Researcher: An arginine on one helix of the target is surrounded by VH loops in the starting model. The target is a Bacillota diguanylate cyclase and metal dependent phosphohydrolase, possibly just one domain of it.

Target: MLLVNLYNVAKCVLAHHEKYDGTGHPLGLKGKEIPVIARIINVADSYDVMTHDRVYKKAIKKDDAIRELKRCSGSQFDPDIVEHFIKHIK

Starting antibody Fv: VH: QVQLQESGGDLVKPGGSLRLSCAASGFTFSSYNMNWVRQAPGKGLEWLSSIYAKLDDTNYADSVKGRFTISRDNAKNSLYLQMNSLRAEDTAVYYCAREIPGGIFSSYFDYWGQGTLVTVSS VL: QSALTQPPSASGSPGQSVTISCTGTSSDVEYMDSVSWYQQHPGKAPKLMIYEVSKRPSGVPDRFSGSKSGNTASLTVSGLQAEDEADYFCSSSLFAYPQVFGGGTKLTVL

Folding the sequences together gives this model.
């Protein structure tokens, strides 16, 4: 039970650099092969990075961040997850 | 072979309108973000507009926002640029380009058409 | 008035190397990680030579290479050939977007 949960967490950590179109790494997973939690983290983390101030980087407006998520849908992001995410952050 | 072919460039008077077309072949057009870029004679490249493949949205440079409208017809493998309220400074060669998103704040244009000339003169 | 600054010209002799710079004006050096380079011969469409700083599309010779340091990206053309004479534009997605092109560098092969 605990080892299975740790294995699932480890899979999501390994998969968070995978891109929905299969051009990511380390495994080159494509589409729904990427764990759903990793696909969600990919969208949510990208939005957070864009919309919060960081050292040497100003946050961009919510509408501009949403447009950028849409531009990268089908390539970096799962389009269905982007669509649901956008509805939840209104 | 990826091919892009622009058409519809013409001589128009200031205040006029013109519609450009870009015919695509050799790839799944509906899967790619598409863009218009222009180049005034003897000048550099200026990005104008994007239209996205998967979720409906568009983006425009400030210089053309409100005057130009990008659209696509995936059944006809065609990209369009409707240009209204044309000005002398809109005189340029207009290119369509296929976008590859490289991630957040990363993209590049891997294939370009040959361009179509728009001249705006009295 | 570009957010990406290139020298207006560069030159080299056949067989030599030349480097063209592209400097961003923003303090956010991470957006220079998206720099691409386009070659344009007179009367022709631009052609992608380098993307994501240093990656080459299929069919582009390995004598074209790219790099960056801080907010300056560089295109290096080694083994110069006559057909390398062209205009070269860098491009990046800037923080406030849209896509932005540098002013271009005319490369002359002497």
């Amino acid at each position: 039970m605990l080892l299975v949960n740790l294995y699932n967490v480890a899979k999501c950590v390994l998969a968070h650099h995978e891109k929905y179109d299969g051009t990511g790494h380390p495994l080159g997973l494509k589409g729904k092969e990427i764990p759903v939690i990793a696909r969600i983290i990919n969208v949510a983390d990208s939005y957070d990075v864009m919309t919060h101030d960081r050292v040497y980087k100003k946050a961009i407006k919510k509408d501009d961040a949403i447009r950028e998520l849409k531009r990268c849908s089908g390539s970096q992001f799962d389009p269905d997850i982007v669509e649901h995410f956008i509805k939840h952050i209104k | 072979q990826v091919q892009l072919q622009e058409s519809g460039g013409d001589l128009v008077k200031p205040g006029g309108s013109l519609r450009l077309s870009c015919a695509a072949s050799g790839f799944t057009f509906s899967s790619y973000n598409m863009n218009w870029v222009r180049q005034a004679p003897g000048k550099g490249l200026e990005w104008l507009s994007s239209i996205y493949a998967k979720l409906d949205d568009t983006n425009y440079a400030d210089s053309v926002k409100g005057r130009f409208t990008i659209s696509r017809d995936n059944a006809k493998n065609s990209l369009y640029l409707q240009m209204n309220s044309l000005r002398a400074e809109d005189t340029a060669v207009y290119y369509c380009a296929r976008e590859i998103p490289g991630g957040i704040f990363s993209s590049y244009f891997d294939y370009w058409g040959q361009g179509t000339l728009v001249t705006v003169s009295s | 008035q570009s957010a990406l600054t290139q020298p207006p010209s560069a030159s080299g002799s056949p067989g030599q190397s030349v480097t063209i710079s592209c400097t961003g004006t923003s303090s956010d050096v991470e957006y220079m990680d998206s720099v691409s380079w386009y070659q344009q011969h007179p009367g022709k469409a631009p052609k992608l030579m380098i993307y994501e700083v240093s990656k080459r599309p299929s069919g582009v010779p390995d004598r074209f290479s790219g790099s960056k340091s801080g907010n300056t990206a560089s295109l290096t053309v080694s083994g110069l050939q006559a057909e390398d004479e062209a205009d070269y534009f860098c491009s990046s997605s800037l923080f406030a977007y849209p896509q932005v092109f540098g002013g271009g560098t005319k490369l002359t092969v002497l």

Modeller: That is Arg71. Numbering is sequential along each chain, and residues without a VH or VL label are the target's. All structures and binding outcomes here are computed predictions, not measurements. The parent is the best design so far.

Researcher: The first round puts glycine in place of VH Asp57, which lies against Lys70 in a salt bridge. Is that beneficial?

Modeller: No, it is predicted to be detrimental, and no reliable pose emerges. Glycine cannot pair with lysine, which may matter in this parent.

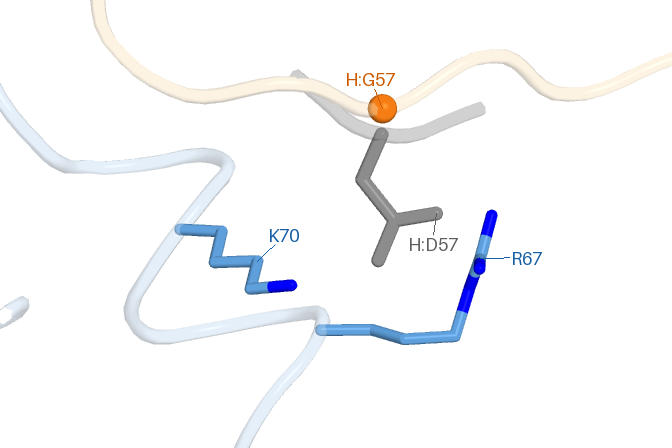
Glycine in place of VH Asp57 near Arg67 and Lys70, with the old side chain gray, the new residue orange and target residues blue. These views use one predicted model apiece and draw its polar contacts as dashes; some don't hold up in repeat predictions, and the text doesn't count them.

Researcher: Next, in VH, arginine replaces Tyr52, glycine Asp56, and aspartate Ser106. Tyr52 rests on Arg67, Lys70 and Arg71, Asp56 grazes Lys70, and Ser106 has a backbone hydrogen bond with Arg71. Would binding stay the same?

Modeller: No, predicted binding falls sharply, with no dependable pose. Arginine amid three positive side chains may be repelled, though no replacement is isolated.

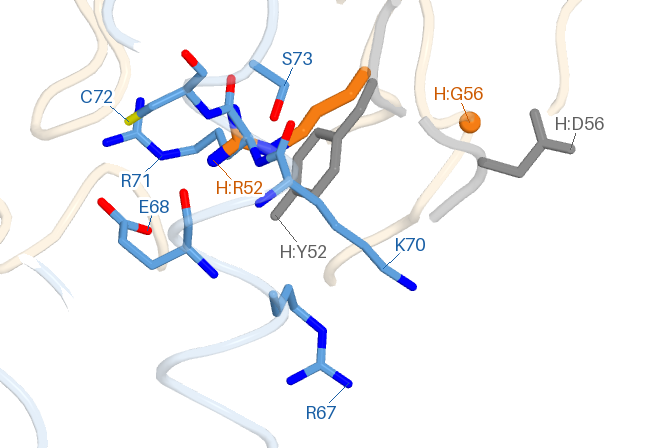
VH Arg52 and Gly56 overlaid on the parent's pose near Arg67, Lys70 and Arg71.

Researcher: With valine in place of VH Pro101, which touches Ser75, is it a worse binder?

Modeller: No, it is predicted to bind better and becomes the parent. Valine keeps Ser75 and reaches Cys72, so its branched, nonpolar side chain probably fits more closely.

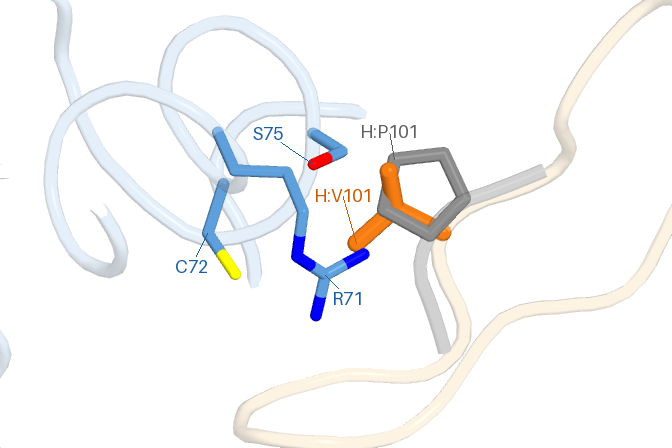
Valine in place of VH Pro101 beside Cys72 and Ser75.

Researcher: VL Ala96 has no lasting contact. Would leucine there hold the target more firmly?

Modeller: No, less firmly in the model. Leucine only brushes Asp64, while VL Glu30 loses its salt bridge to Lys57, perhaps the greater cost.

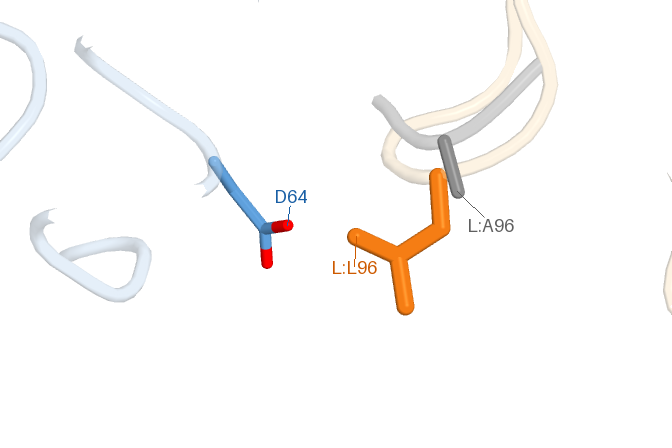
Leucine in place of VL Ala96 near Asp64.

Researcher: VH Glu99 forms a salt bridge with Arg71. Does glutamine in its place strengthen or weaken the complex?

Modeller: It greatly weakens the predicted complex and leaves the pose uncertain. Glutamine is similar in size but neutral, so the charge appears essential.

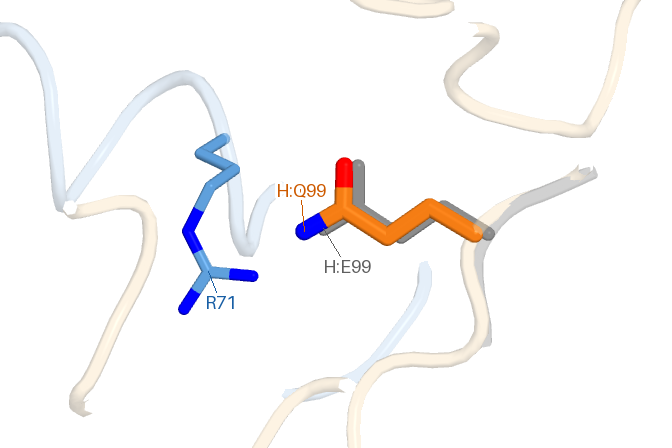
Glutamine in place of VH Glu99, overlaid on the parent's pose by Arg71.

Researcher: Now threonine replaces that glutamate, and leucines replace VH Ser107, which skims Arg71, and VL Phe95, which rests on Ile60. Any benefit?

Modeller: No, the set is predicted to be very detrimental, without a trustworthy pose. Losing the charge could suffice, so the leucines cannot be judged.

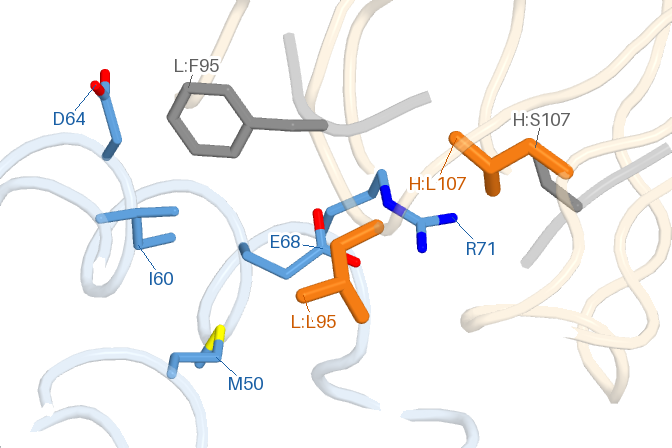
VL Leu95 and VH Leu107 overlaid on the parent's pose near Ile60, Glu68 and Arg71.

Researcher: If phenylalanine in place of VL Ser93, which has no stable contact, were the only difference, would binding hold level?

Modeller: No, computed binding increases, giving a new parent. The ring settles against Arg71, plausibly because an aromatic face suits arginine's flat, charged end.

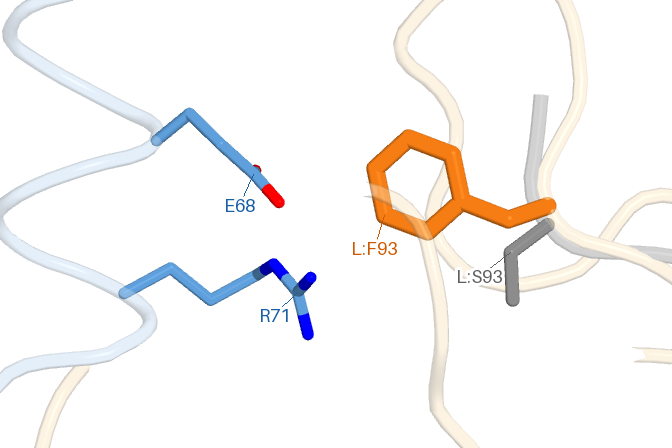
Phenylalanine in place of VL Ser93 beside Glu68 and Arg71.

Researcher: Next, serine returns at VL 93, valine replaces VH Leu55, and phenylalanine replaces VH Ile104. Leu55 touches Lys70, Ser73 and Val82. Ile104 nestles among Ser46, Met50, Glu68 and Phe77, with a backbone hydrogen bond to Gln76. Is this binder worse?

Modeller: Yes, far worse by prediction, with no settled pose. A ring may crowd that pocket, but shortening VH Leu55 and removing VL Phe93 could also contribute.

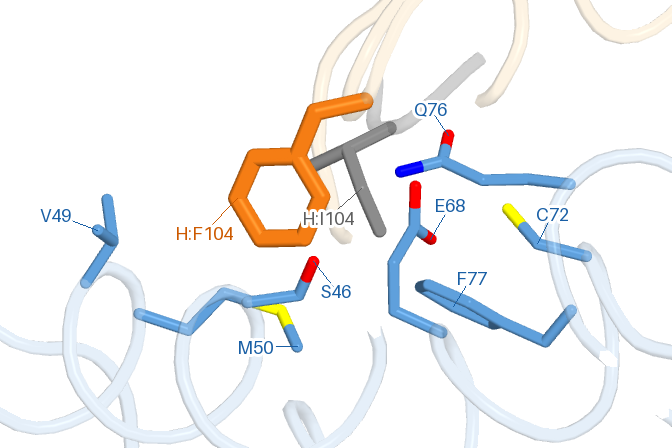
Phenylalanine in place of VH Ile104 among Ser46, Met50, Glu68 and Phe77.

Researcher: Would isoleucine in place of VH Tyr52, which spans Arg67, Lys70 and Arg71, grip more firmly?

Modeller: No, the modelled grip is much looser. Isoleucine misses Arg67, VH Lys54 and Leu55 both lose Ser73, and the leucine also loses Val82. The broad ring seems to seat the whole loop.

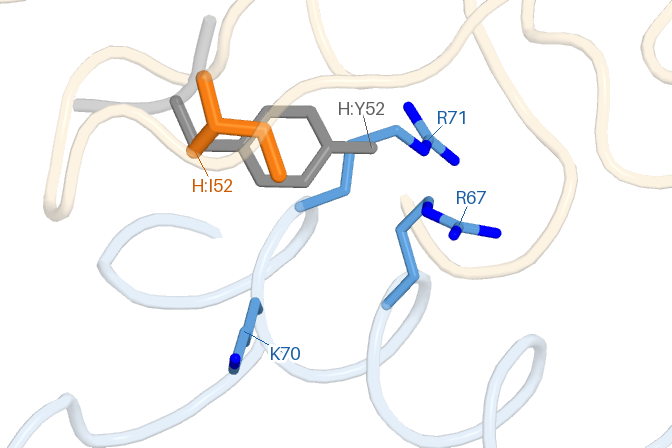
Isoleucine in place of VH Tyr52 by Arg67, Lys70 and Arg71.

Researcher: Take tyrosine in place of VH Lys54, which touches Ser73 and Pro79, plus glycine for VH Asp57 and serine for VL Phe93. Stronger or weaker?

Modeller: Much weaker, as predicted. Tyrosine adds Gly74, but the other two positions let go of Lys70 and Arg71, and VH Asn59 leaves Arg67. Those losses may mask whatever tyrosine offers.

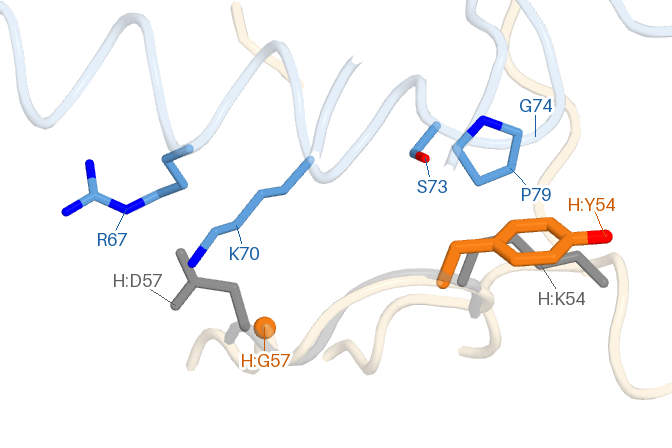
VH Tyr54 and Gly57 near Lys70, Ser73, Gly74 and Pro79.

Researcher: Is tyrosine in place of VL Phe93, the ring on Arg71, beneficial?

Modeller: No, it is predicted to be inconsequential, so phenylalanine stays. Tyrosine keeps Arg71 and adds packing and a hydrogen bond with Glu68. The shared ring seems to be what counts.

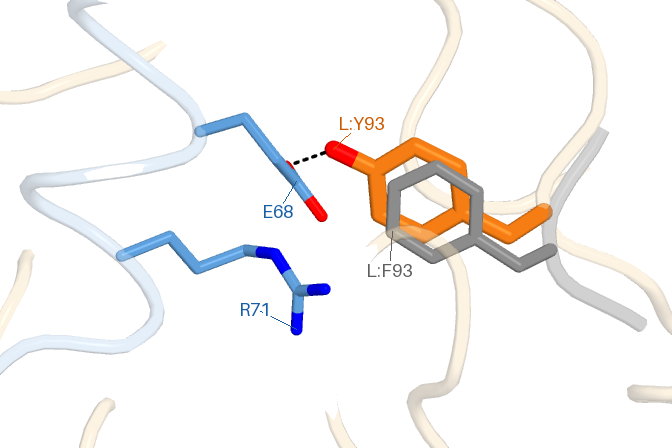
Tyrosine in place of VL Phe93 beside Glu68 and Arg71.

Researcher: If proline alone replaced VH Val101, which touches Cys72 and Ser75, would binding be unchanged?

Modeller: No, it is expected to decrease. The Cys72 contact goes, as does the backbone hydrogen bond between VH Gly102 and Lys19. Valine may help both packing and loop shape.

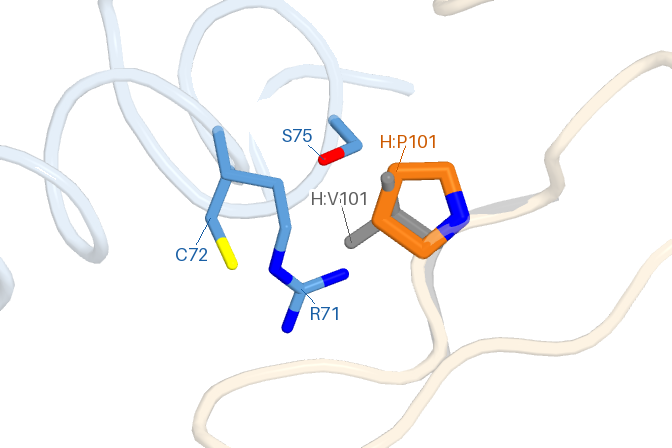
Proline in place of VH Val101 near Cys72 and Ser75.

Researcher: Combine that proline with threonine for VH Asp57 and leucine for VH Glu99, the partners of Lys70 and Arg71. A worse binder?

Modeller: Yes, predicted binding is far worse and the pose unreliable. Every variant lacking the glutamate fares this way, although here the other replacements may share the blame.

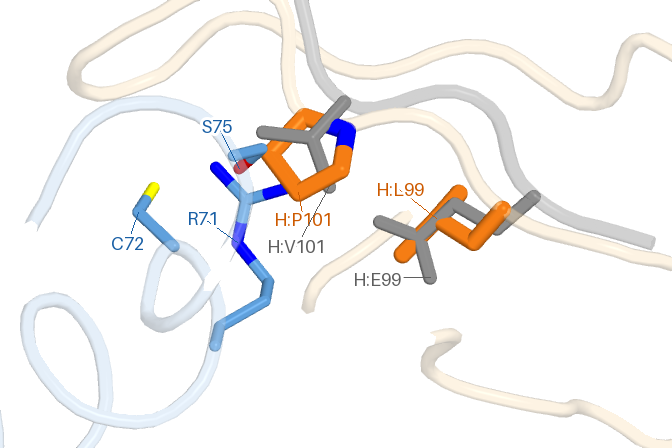
VH Pro101 and Leu99 overlaid on the parent's pose near Arg71, Cys72 and Ser75.

Researcher: On the present parent, would glycine in place of VH Asp57, still paired with Lys70, hold more firmly?

Modeller: No, about as firmly in the model, and aspartate stays. The salt bridge disappears, but VH Leu55 reaches Pro79 and VH Asn59 trades packing on Arg67 for a hydrogen bond. Perhaps this parent, with VH Val101 and VL Phe93, depends less on the bridge.

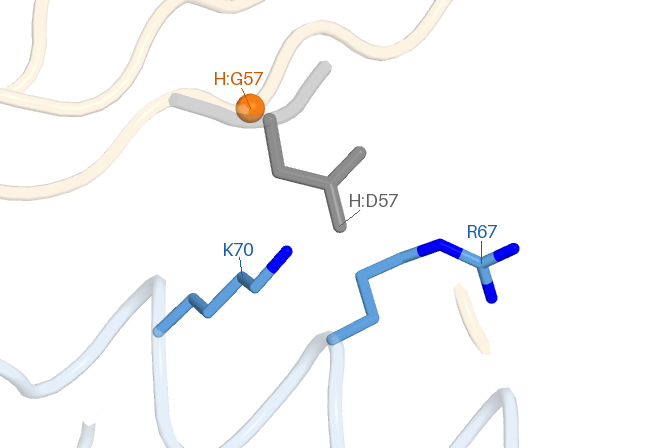
Glycine in place of VH Asp57 near Arg67 and Lys70.

Researcher: Now tyrosine replaces VH Lys54, beside Ser73 and Pro79, while proline replaces VL Val29 and leucine VL Ala96, neither in steady contact. Does the complex strengthen or weaken?

Modeller: It strengthens in the prediction, and all three carry forward. Tyrosine covers Ser73, Gly74 and Pro79, leucine meets Ile60 and Asp64, and VH Leu55 swaps Ser73 for Glu83. Proline makes no lasting contact. Broader packing may explain the gain, but no one replacement earns the credit, and this leucine alone hurt an earlier parent.

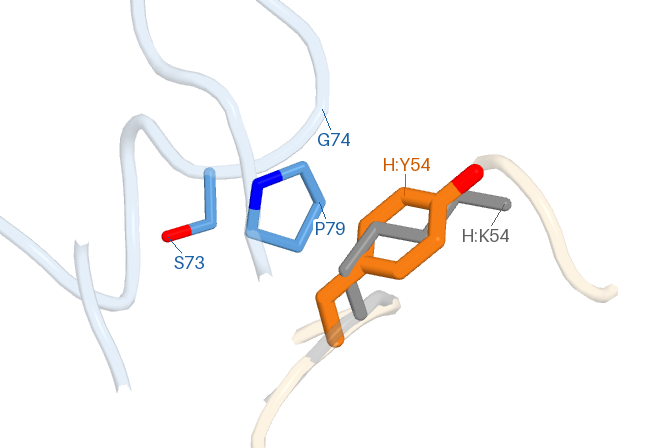
Tyrosine in place of VH Lys54 by Ser73, Gly74 and Pro79.

Researcher: In VH, tyrosine replaces Leu55, glutamate Asp57, and lysine Asn59. The leucine touches Lys70, Val82 and Glu83, the aspartate Lys70, and the asparagine Arg67. Is that beneficial?

Modeller: No, it is predicted to be detrimental. Tyrosine adds hydrogen bonds to Ser73 and the Pro79 backbone, and glutamate bridges both Arg67 and Lys70. But lysine brings positive charge close to Arg67, which may outweigh those gains.

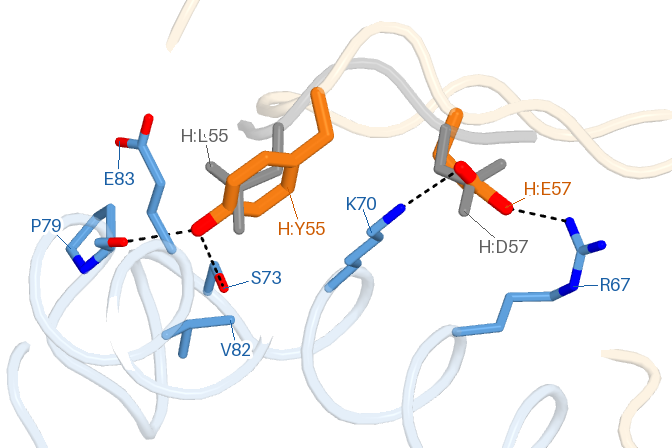
VH Tyr55 and Glu57 near Arg67, Lys70, Ser73 and Pro79.

Researcher: VH Gly102 has that backbone hydrogen bond with Lys19. With arginine there, would binding stay the same?

Modeller: Yes, predicted binding is about the same, and glycine stays. The bond survives, presumably because it needs no particular side chain. VH Ser107 takes over from VH Ser106 in bonding to Arg71, and VL Phe93 loses a contact it has picked up with Glu68.

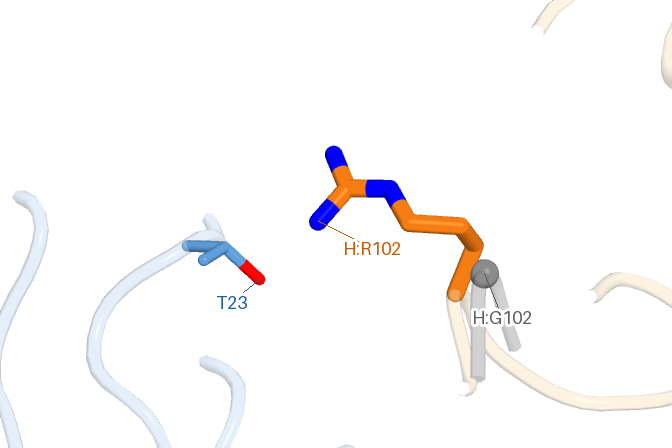
Arginine in place of VH Gly102 near Thr23.

Researcher: Take that arginine with leucine for VH Phe109, which has no regular contact, and serine for VL Phe93, which rests on Glu68 and Arg71. Is the binder worse?

Modeller: Yes, it is predicted to bind worse. Arginine hydrogen bonds to Thr23 but nears the positive Lys19. Neither the new leucine nor the serine engages the target, and VH Phe105 and VL Leu96 lose Ile60. The missing ring on Arg71 is a plausible cause, though not isolated here.

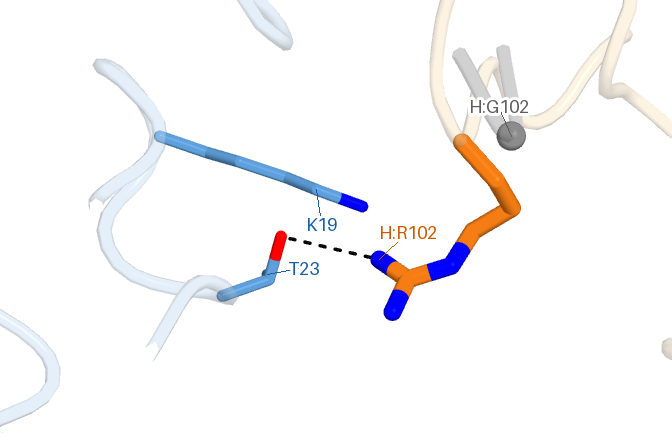
Arginine in place of VH Gly102 beside Lys19 and Thr23.

Researcher: Which design is best overall?

Modeller: The one with VH Tyr54 and Val101 and VL Pro29, Phe93 and Leu96. It is predicted to bind far better than the start, with a confidently modelled interface.

Final design: VH: QVQLQESGGDLVKPGGSLRLSCAASGFTFSSYNMNWVRQAPGKGLEWLSSIYAYLDDTNYADSVKGRFTISRDNAKNSLYLQMNSLRAEDTAVYYCAREIVGGIFSSYFDYWGQGTLVTVSS VL: QSALTQPPSASGSPGQSVTISCTGTSSDPEYMDSVSWYQQHPGKAPKLMIYEVSKRPSGVPDRFSGSKSGNTASLTVSGLQAEDEADYFCSSFLFLYPQVFGGGTKLTVL

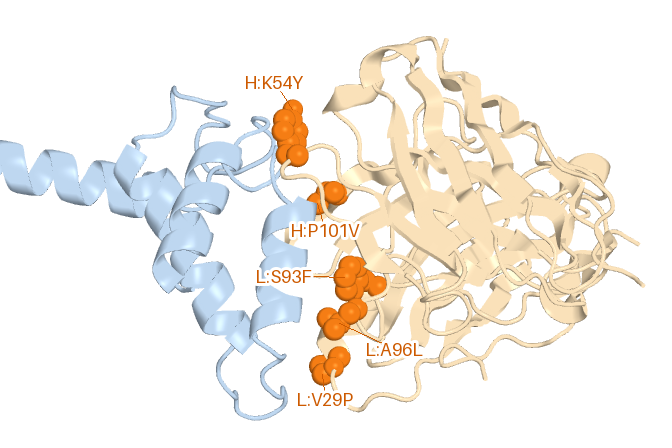
The final complex, with the target pale blue, the binder pale orange and side chains that differ from the start as orange spheres.

Researcher: What does this target want from a binder?

Modeller: The predictions favor surrounding Arg71 with a negative charge at VH 99, an aromatic ring at VL 93, and tyrosine at VH 52, which also covers Arg67 and Lys70. They prefer valine to proline at VH 101, against Cys72. VH Ile104 and Phe105 supply nonpolar packing around Met50, though neither is tested alone. VH Tyr54 and VL Leu96 are favored only in combination with VL Pro29, and the need for VH Asp57 depends on the parent.

They argue against neutralizing VH Glu99, removing those rings from Arg71 and, more tentatively, placing positive side chains beside Arg67. Extra hydrogen bonds alone do not ensure better predicted binding.